Biochemist: The surface this nanobody covers on Campylobacter's ChuX/HutX-family heme iron utilization protein is made of strands, with neighboring loops and helices. Numbering runs sequentially along each chain, without an antibody scheme.

Target: MREKIKALLERNPKISLGEIAKELNISDYEVLLNLPEELCKAAGGERFGEVIKELEGWGEVLFVKNTPNFIIEFRTKIPSGRNAQGFYNFGMGAKGEESHGLGILGGHLRADAIEKIFFVTQTFMGLVTKSVQFYDKNGENIFKIYVARDEKRELSPTQVKAFEEFKAKL

Starting binder: EVQLVESGGGLVQPGGSLTLSCAASGFTFSIYAFAWYRQAPGKKRELVAFIDADGFTHYMDSVKGRFTISRDNAKNSVYLQMNSLRAEDTAVYYCAAQRLHDKDISWGQGTLVTVSS

Folding the sequences together gives this model.
């Protein structure tokens, strides 16, 4: 599988992950597992606490969830959170208080369902994207966090640096 | 599903101009980003120009100041105005459409541009 993906990338370096998955008739998860390390590195799901704490320090990012019928995108900081009652709870403070204010990410994540966390570099029509993508034990995407862009569509240099430094330690 | 049909290719002399058109059909033209790519014989496909849903544009260096991408949401169409054409601009030009963070990209069939004296 890796050799087939490598051959596609050599023929068309700008090929999208969706095009690779379609061409090879494999899942997005299988594509991510087999990308060259310069494009994708993975952490095991047990490292979620470390990864989410890193993302808290990035400032404003783009949260994305894709379903077949609904693509959700919004700009947000990753709030602090805590484990309670079998979930990682976004926006929950140390005393169990919750922040559900306007524009604040809230929610409850079964962090033990996470199988892989991918640090992905890919292009979108000539624009480089960098994202942290969370996949469950069934190989389905849970959600994605993209490095932010400014009004000129340039990636945040501080977030890019943080992304690459964390990715290098994987 | 977005379907894309390019037109306007042809034979032109160096220094000449062409306008490429890309007619899109599908449900929501206005939320898509569009790009023109080109592929010369024996070369890899390369991005030429990009326009997002908000009208932000960017270009490859070799075409800056010569090519202009535009979109008309009322006509569901994307254009590439190519001026001061050079022999190295000879290629098949492809229109492409994608929503940001969508895995799927849609391609047109291509239109041939030949720049020859």
């Amino acid at each position: 599988m890796r050799e087939k993906i490598k051959a596609l990338l050599e023929r068309n370096p700008k090929i999208s992950l969706g095009e690779i998955a379609k061409e090879l008739n494999i899942s997005d998860y299988e594509v991510l597992l087999n990308l060259p390390e310069e494009l994708c590195k993975a952490a095991g799901g047990e490292r979620f606490g470390e990864v989410i704490k890193e993302l808290e320090g990035w400032g404003e990012v783009l949260f994305v969830k894709n379903t077949p019928n609904f693509i959700i995108e919004f700009r947000t900081k990753i709030p602090s959170g805590r484990n309670a009652q079998g979930f990682y709870n976004f926006g929950m403070g140390a005393k169990g208080e919750e922040s559900h204010g306007l524009g604040i990410l809230g929610g409850h994540l079964r962090a033990d369902a996470i199988e892989k966390i991918f640090f992905v570099t890919q292009t979108f029509m000539g624009l480089v994207t960098k994202s942290v993508q969370f996949y469950d034990k069934n190989g389905e995407n849970i959600f994605k966090i993209y490095v932010a862009r400014d009004e000129k569509r340039e990636l945040s240099p501080t977030q890019v640096k943080a992304f690459e430094e964390f990715k290098a330690k994987l | 599903e977005v379907q894309l049909v390019e037109s306007g290719g042809g034979l032109v002399q160096p220094g000449g101009s062409l306008t490429l058109s890309c007619a899109a059909s599908g449900f929501t033209f206005s939320i898509y980003a569009f790009a023109w790519y080109r592929q010369a014989p024996g070369k890899k496909r390369e991005l030429v120009a990009f326009i997002d849903a908000d009208g932000f544009t960017h270009y490859m260096d070799s075409v800056k100041g010569r090519f202009t991408i535009s979109r008309d949401n009322a006509k569901n169409s994307v254009y590439l105005q190519m001026n001061s054409l050079r022999a190295e601009d000879t290629a098949v030009y492809y229109c492409a459409a994608q929503r940001l963070h969508d895995k799927d990209i849609s391609w047109g069939q291509g239109t041939l541009v030949t720049v020859s004296s």

Structural biologist: Every structure and every effect on binding here comes from computation rather than measurement.

Biochemist: Suppose F56N is present. Is the nanobody predicted to bind more poorly?

Structural biologist: Yes, far more poorly. Phe56 in CDR2 lies against target Lys152 and Arg153, and the mutant has no reliable pose. Asparagine probably offers those long side chains too little surface.

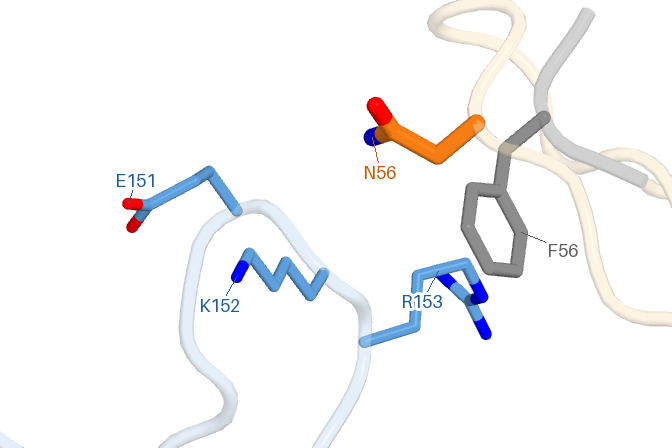
F56N beside target Glu151, Lys152 and Arg153, with the old side chain gray, the new orange and target residues blue. The close-ups each come from a single predicted structure, whose polar contacts are dashed; the text goes by what most predictions agree on, which may be fewer bonds.

Biochemist: What's the predicted effect of F34I on binding?

Structural biologist: Negative. Phe34 in CDR1 only grazes target Met125, so its contacts don't explain why the mutant lacks a convincing placement.

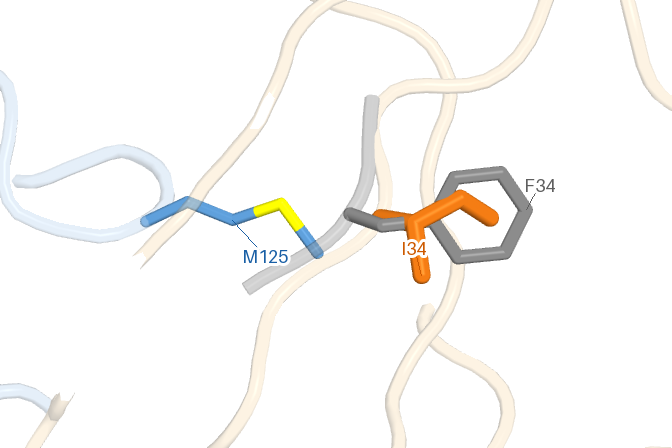
F34I near target Met125.

Biochemist: Choose one label for H101F with K103L: beneficial, detrimental or neutral.

Structural biologist: Strongly detrimental, as modelled. In CDR3, His101 meets target Leu62, Val64 and Tyr146 and hydrogen-bonds to Glu73, while the binder's Lys103 pairs with target Asp28. Neither replacement can make those polar links, and no dependable pose emerges, but the blame can't be divided.

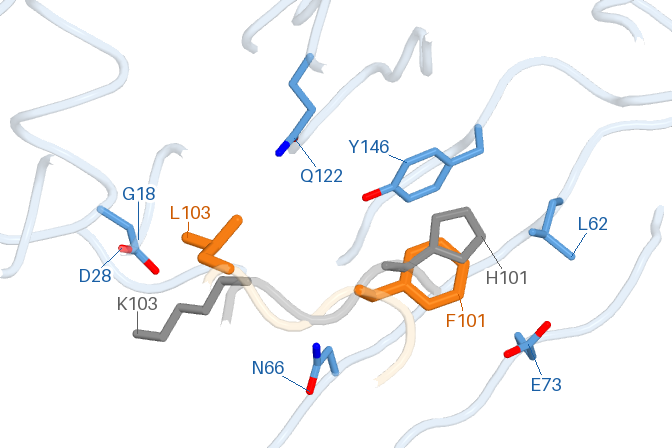
H101F and K103L among target Asp28, Leu62, Glu73 and Tyr146.

Biochemist: If F50Y and R99G go in, is the modelled complex more or less stable?

Structural biologist: Much less stable, with no trustworthy pose. Binder Phe50 sits against the target's hydrophobic Phe124, Met125 and Leu127, while binder Arg99 only brushes the surface. A hydroxyl may suit that patch badly, or glycine may loosen CDR3.

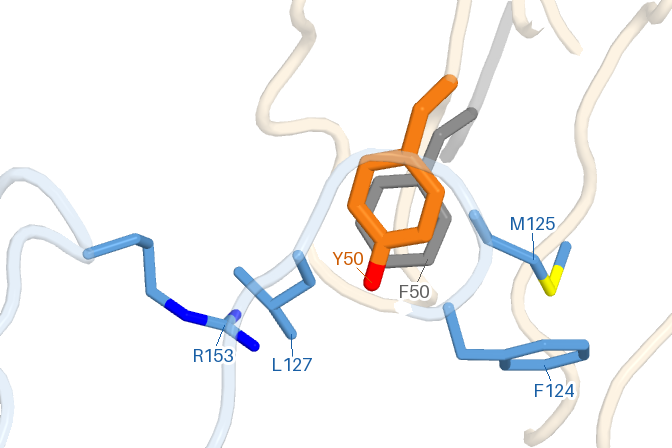
F50Y with target Phe124, Met125, Leu127 and Arg153.

Biochemist: Suppose the binder carries K103N. Is weaker binding expected?

Structural biologist: No, stronger, and this mutant replaces the start as the reference. Asparagine trades the salt bridge for hydrogen bonds to target Asp28 and Gln122, and bonds backbone to backbone with target Gly18. A short polar side chain seems to fit more closely, although binder Leu47 leaves target Met125.

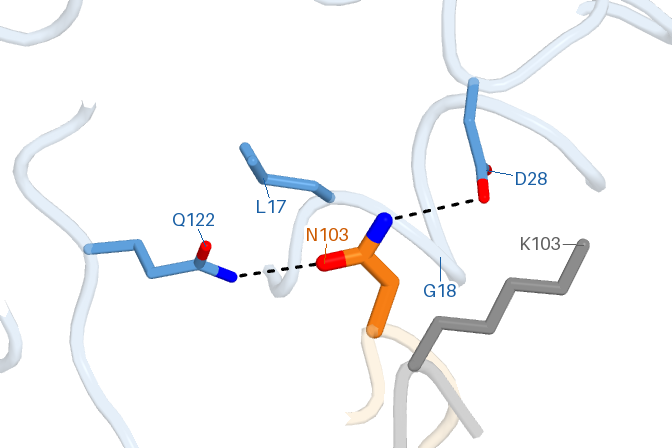
K103N among target Leu17, Gly18, Asp28 and Gln122.

Biochemist: What does Q98I do to predicted binding?

Structural biologist: Harm, and a lot of it. Gln98 in CDR3 rests on target Phe124 and Met125, and the mutant can't be placed reliably. Isoleucine's branched shape may fit poorly there.

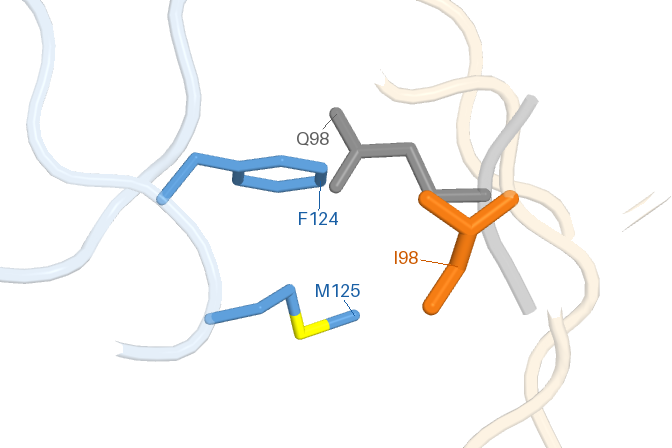
Q98I beside target Phe124 and Met125.

Biochemist: Which label fits H58K?

Structural biologist: Beneficial, by prediction, so it joins K103N in the reference. His58 in CDR2 has no consistent contact, whereas lysine hydrogen-bonds to the backbone of target Gly126, probably thanks to its longer reach.

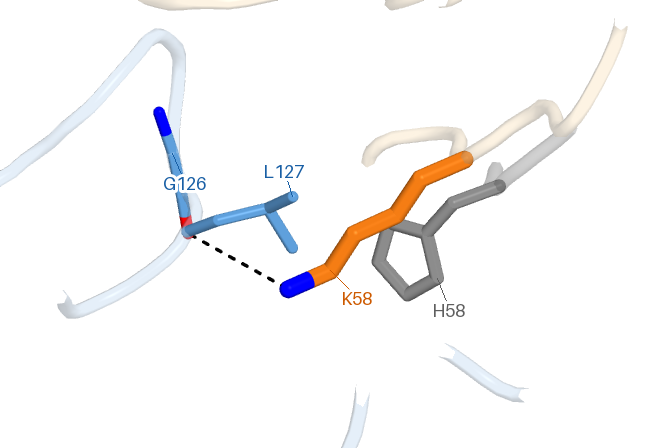
H58K near target Gly126 and Leu127.

Biochemist: With D52Q and F56D, is the computed complex more or less stable?

Structural biologist: Less stable. The salt bridge to target Arg153 passes from binder position 52 to 56, and the new glutamine bonds to the backbone of target Met125. That may not repay the lost aromatic packing, though neither mutation is isolated.

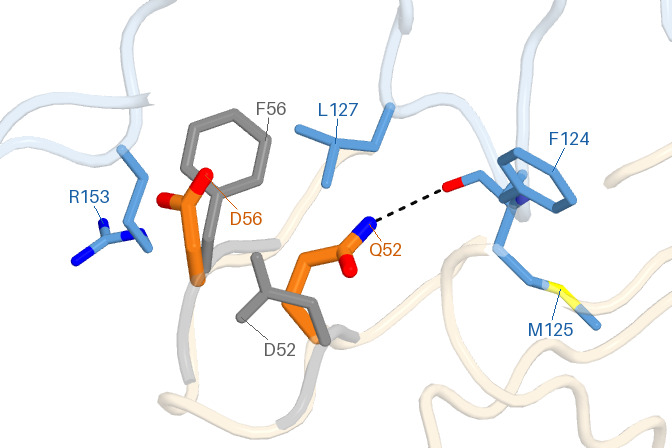
D52Q and F56D near target Met125 and Arg153, with the old binder laid onto the new pose.

Biochemist: Suppose L100R and H101G are present. Does predicted binding suffer?

Structural biologist: No, it's about as good as before, and the reference stands. Glycine gives up histidine's packing but makes a backbone hydrogen bond to target Lys144. Arginine exchanges leucine's contact with target Phe124 for target Leu62 and a salt bridge to Glu73, perhaps compensating.

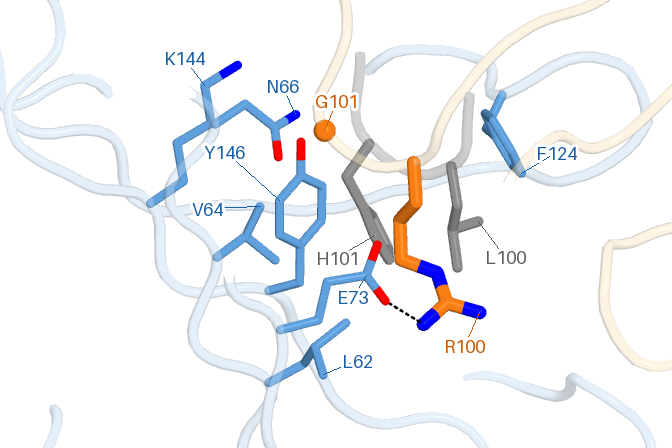
L100R and H101G among target Leu62, Glu73, Phe124 and Lys144.

Biochemist: What's the expected effect of L100Q with D102S?

Structural biologist: Neutral. Glutamine lies against target Phe124 as leucine does, and serine, like aspartate, hardly reaches target Asn66. Neither is kept.

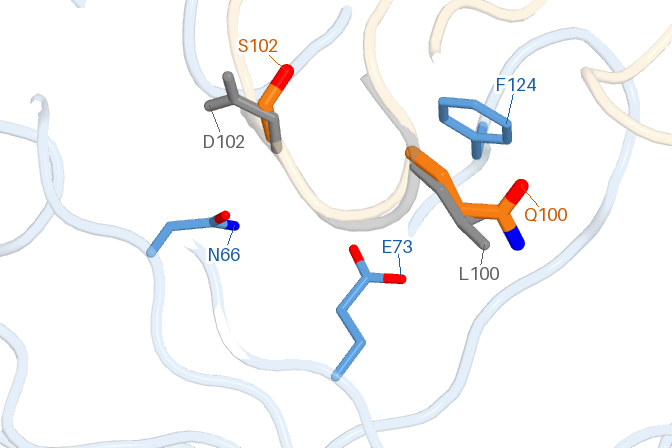
L100Q and D102S with target Asn66, Glu73 and Phe124.

Biochemist: Is A97W beneficial, detrimental or neutral?

Structural biologist: Severely detrimental in the prediction. Both residues at this CDR3 position merely skim target Met125, so the contacts give no explanation. Tryptophan might crowd the binder's own structure.

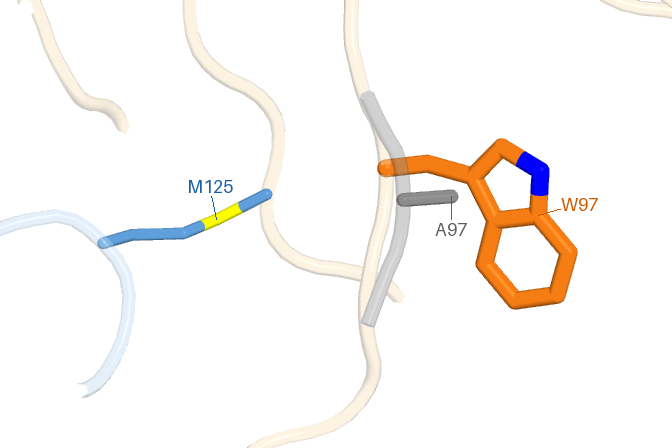
A97W near target Met125.

Biochemist: If F56W goes in, does the modelled complex gain or lose stability?

Structural biologist: It's about equally stable, so phenylalanine stays. Tryptophan covers the same target Lys152 and Arg153, suggesting that either aromatic face serves.

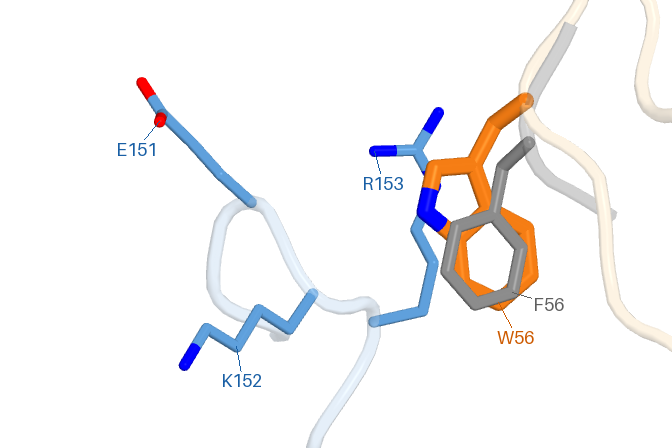
F56W beside target Glu151, Lys152 and Arg153.

Biochemist: Suppose the mutation is D102E. Is that predicted to be a poorer binder?

Structural biologist: No, about the same, and it isn't carried forward. The longer glutamate hydrogen-bonds to target Asn66, but binder Arg99 loses its own bond to that residue, possibly an even exchange.

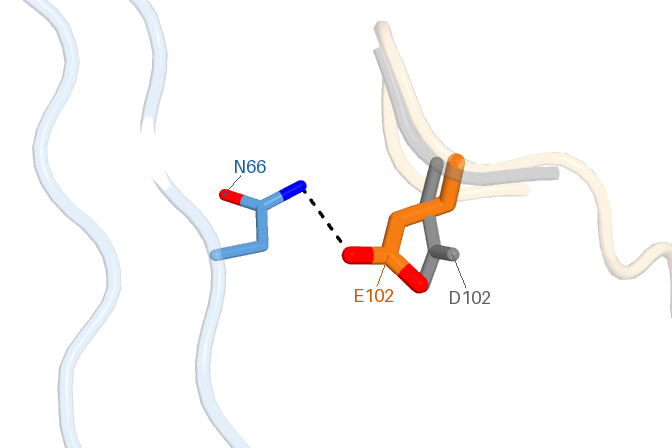
D102E beside target Asn66.

Biochemist: And the computed effect of Q98Y?

Structural biologist: Negative. Tyrosine keeps glutamine's contacts with target Phe124 and Met125, and packing grows elsewhere, but binder Arg99 loses its bond to target Asn66. The ring may shift CDR3, though the contacts don't settle the cause.

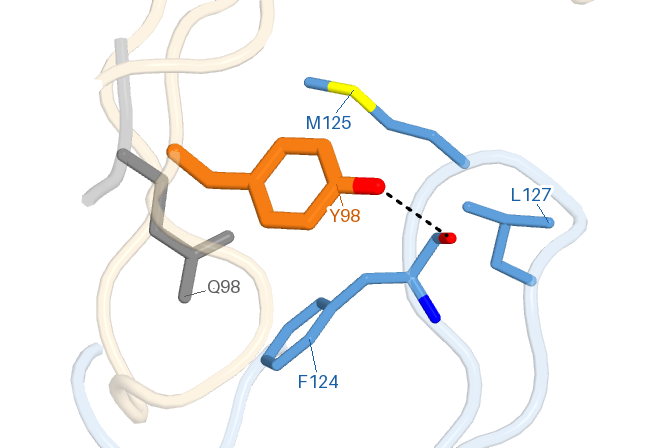
Q98Y with target Phe124, Met125 and Leu127.

Biochemist: How would you label R99L?

Structural biologist: Neutral, as predicted binding goes, and arginine stays. Leucine retains the contact with target Ile71 and drops the hydrogen bond to target Asn66, so that bond looks dispensable.

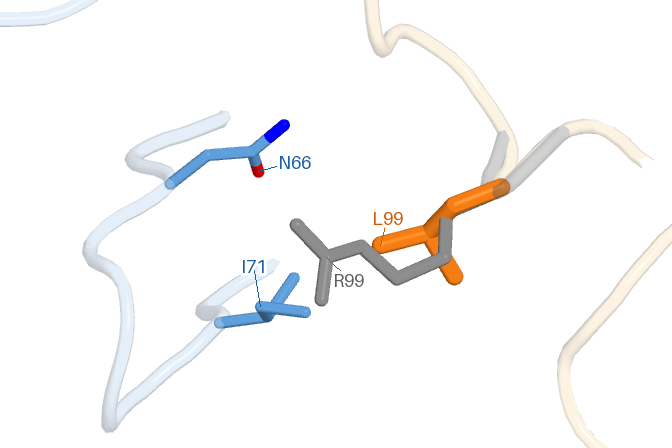
R99L near target Asn66 and Ile71.

Biochemist: Does F56M make the predicted complex more or less stable?

Structural biologist: Less stable. Methionine still touches target Arg153 but no longer Lys152. A flexible chain apparently covers the pair less well than a flat ring.

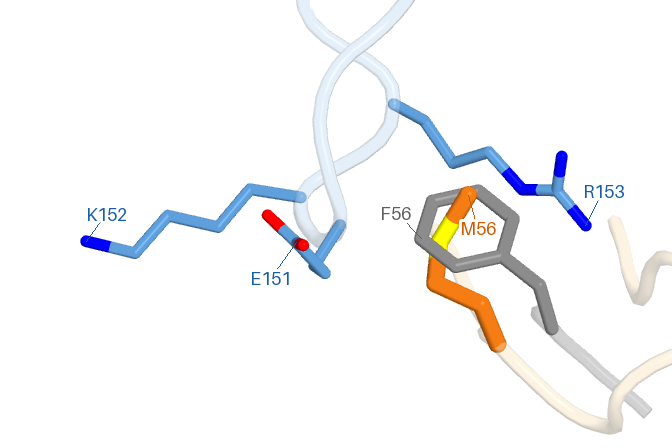
F56M beside target Glu151, Lys152 and Arg153.

Biochemist: Suppose D52L and H101Y come together. Is binding expected to weaken?

Structural biologist: No, to strengthen, and both enter the reference. Leucine gives up the salt bridge to target Arg153 and settles against Phe124 and Leu127 on the hydrophobic patch. Tyrosine keeps histidine's packing, extends it to target Asn66, Ile71 and Glu73, and hydrogen-bonds to that glutamate. Binder Gln98 and Arg99 also gain bonds to the target's backbone, while some packing elsewhere is lost. Either mutation, or both, could be responsible.

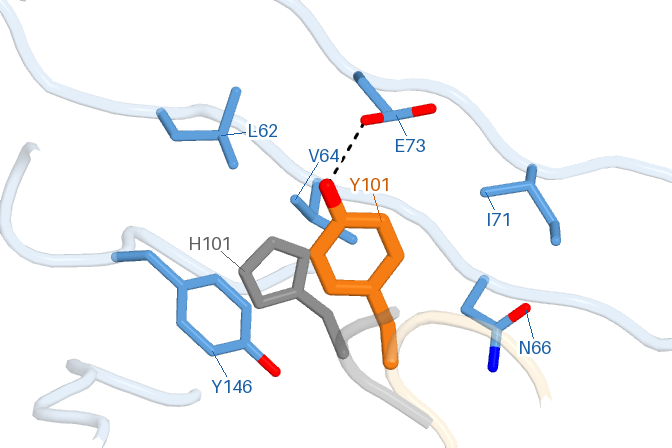
H101Y among target Leu62, Val64, Asn66, Ile71, Glu73 and Tyr146.

Biochemist: What's the predicted effect of F34W with D54G?

Structural biologist: Very negative. Glycine removes the salt bridge from binder Asp54 to target Arg153, while tryptophan, like phenylalanine, scarcely meets target Met125. Binder Phe56 also slips off target Lys152. The lost charge is a plausible cause, but so is added bulk within the binder.

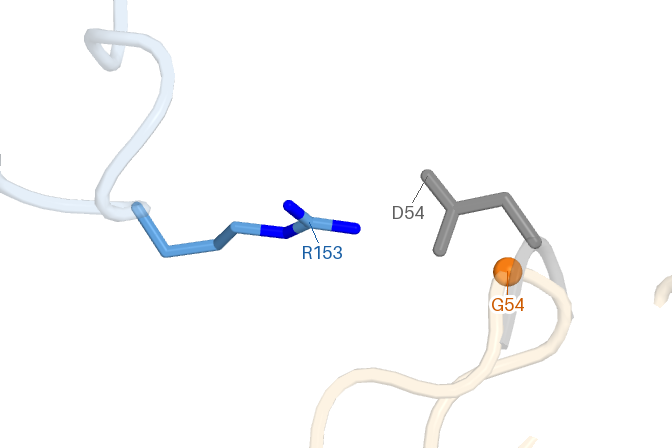
D54G beside target Arg153.

Biochemist: Which design ranks highest overall?

Structural biologist: The one carrying D52L, H58K, H101Y and K103N. It is predicted to bind far better than the start, with moderate confidence in its interface.

Its sequence: EVQLVESGGGLVQPGGSLTLSCAASGFTFSIYAFAWYRQAPGKKRELVAFILADGFTKYMDSVKGRFTISRDNAKNSVYLQMNSLRAEDTAVYYCAAQRLYDNDISWGQGTLVTVSS

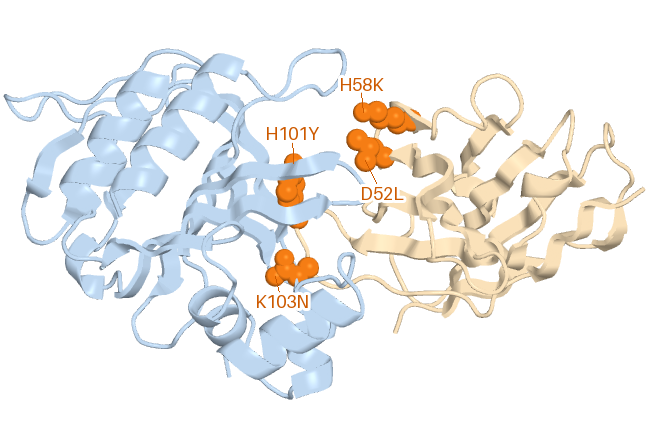
The whole final complex, with the target pale blue, the binder pale orange and side chains that differ from the start as orange spheres.

Biochemist: So what does this target want from a binder?

Structural biologist: The predictions favor covering target Phe124, Met125 and Leu127 with the binder's Phe50, Leu52 and Gln98. Beside them, target Lys152 and Arg153 suit an aromatic ring at binder position 56 and probably an acid at 54. Binder Lys58 reaches outward, pairing with target Glu154 in the final model.

In CDR3, they favor tyrosine at 101, seen only together with Leu52, offering both a ring and hydrogen bonding to the target's strands. At 103 they favor a short, polar asparagine facing target Asp28 and Gln122. Binder positions 99, 100 and 102 tolerate some variation.

They disfavor nonaromatic residues at binder position 56, isoleucine or tyrosine at 98, tryptophan at 97 and isoleucine at 34, even though those last two positions hardly contact the target.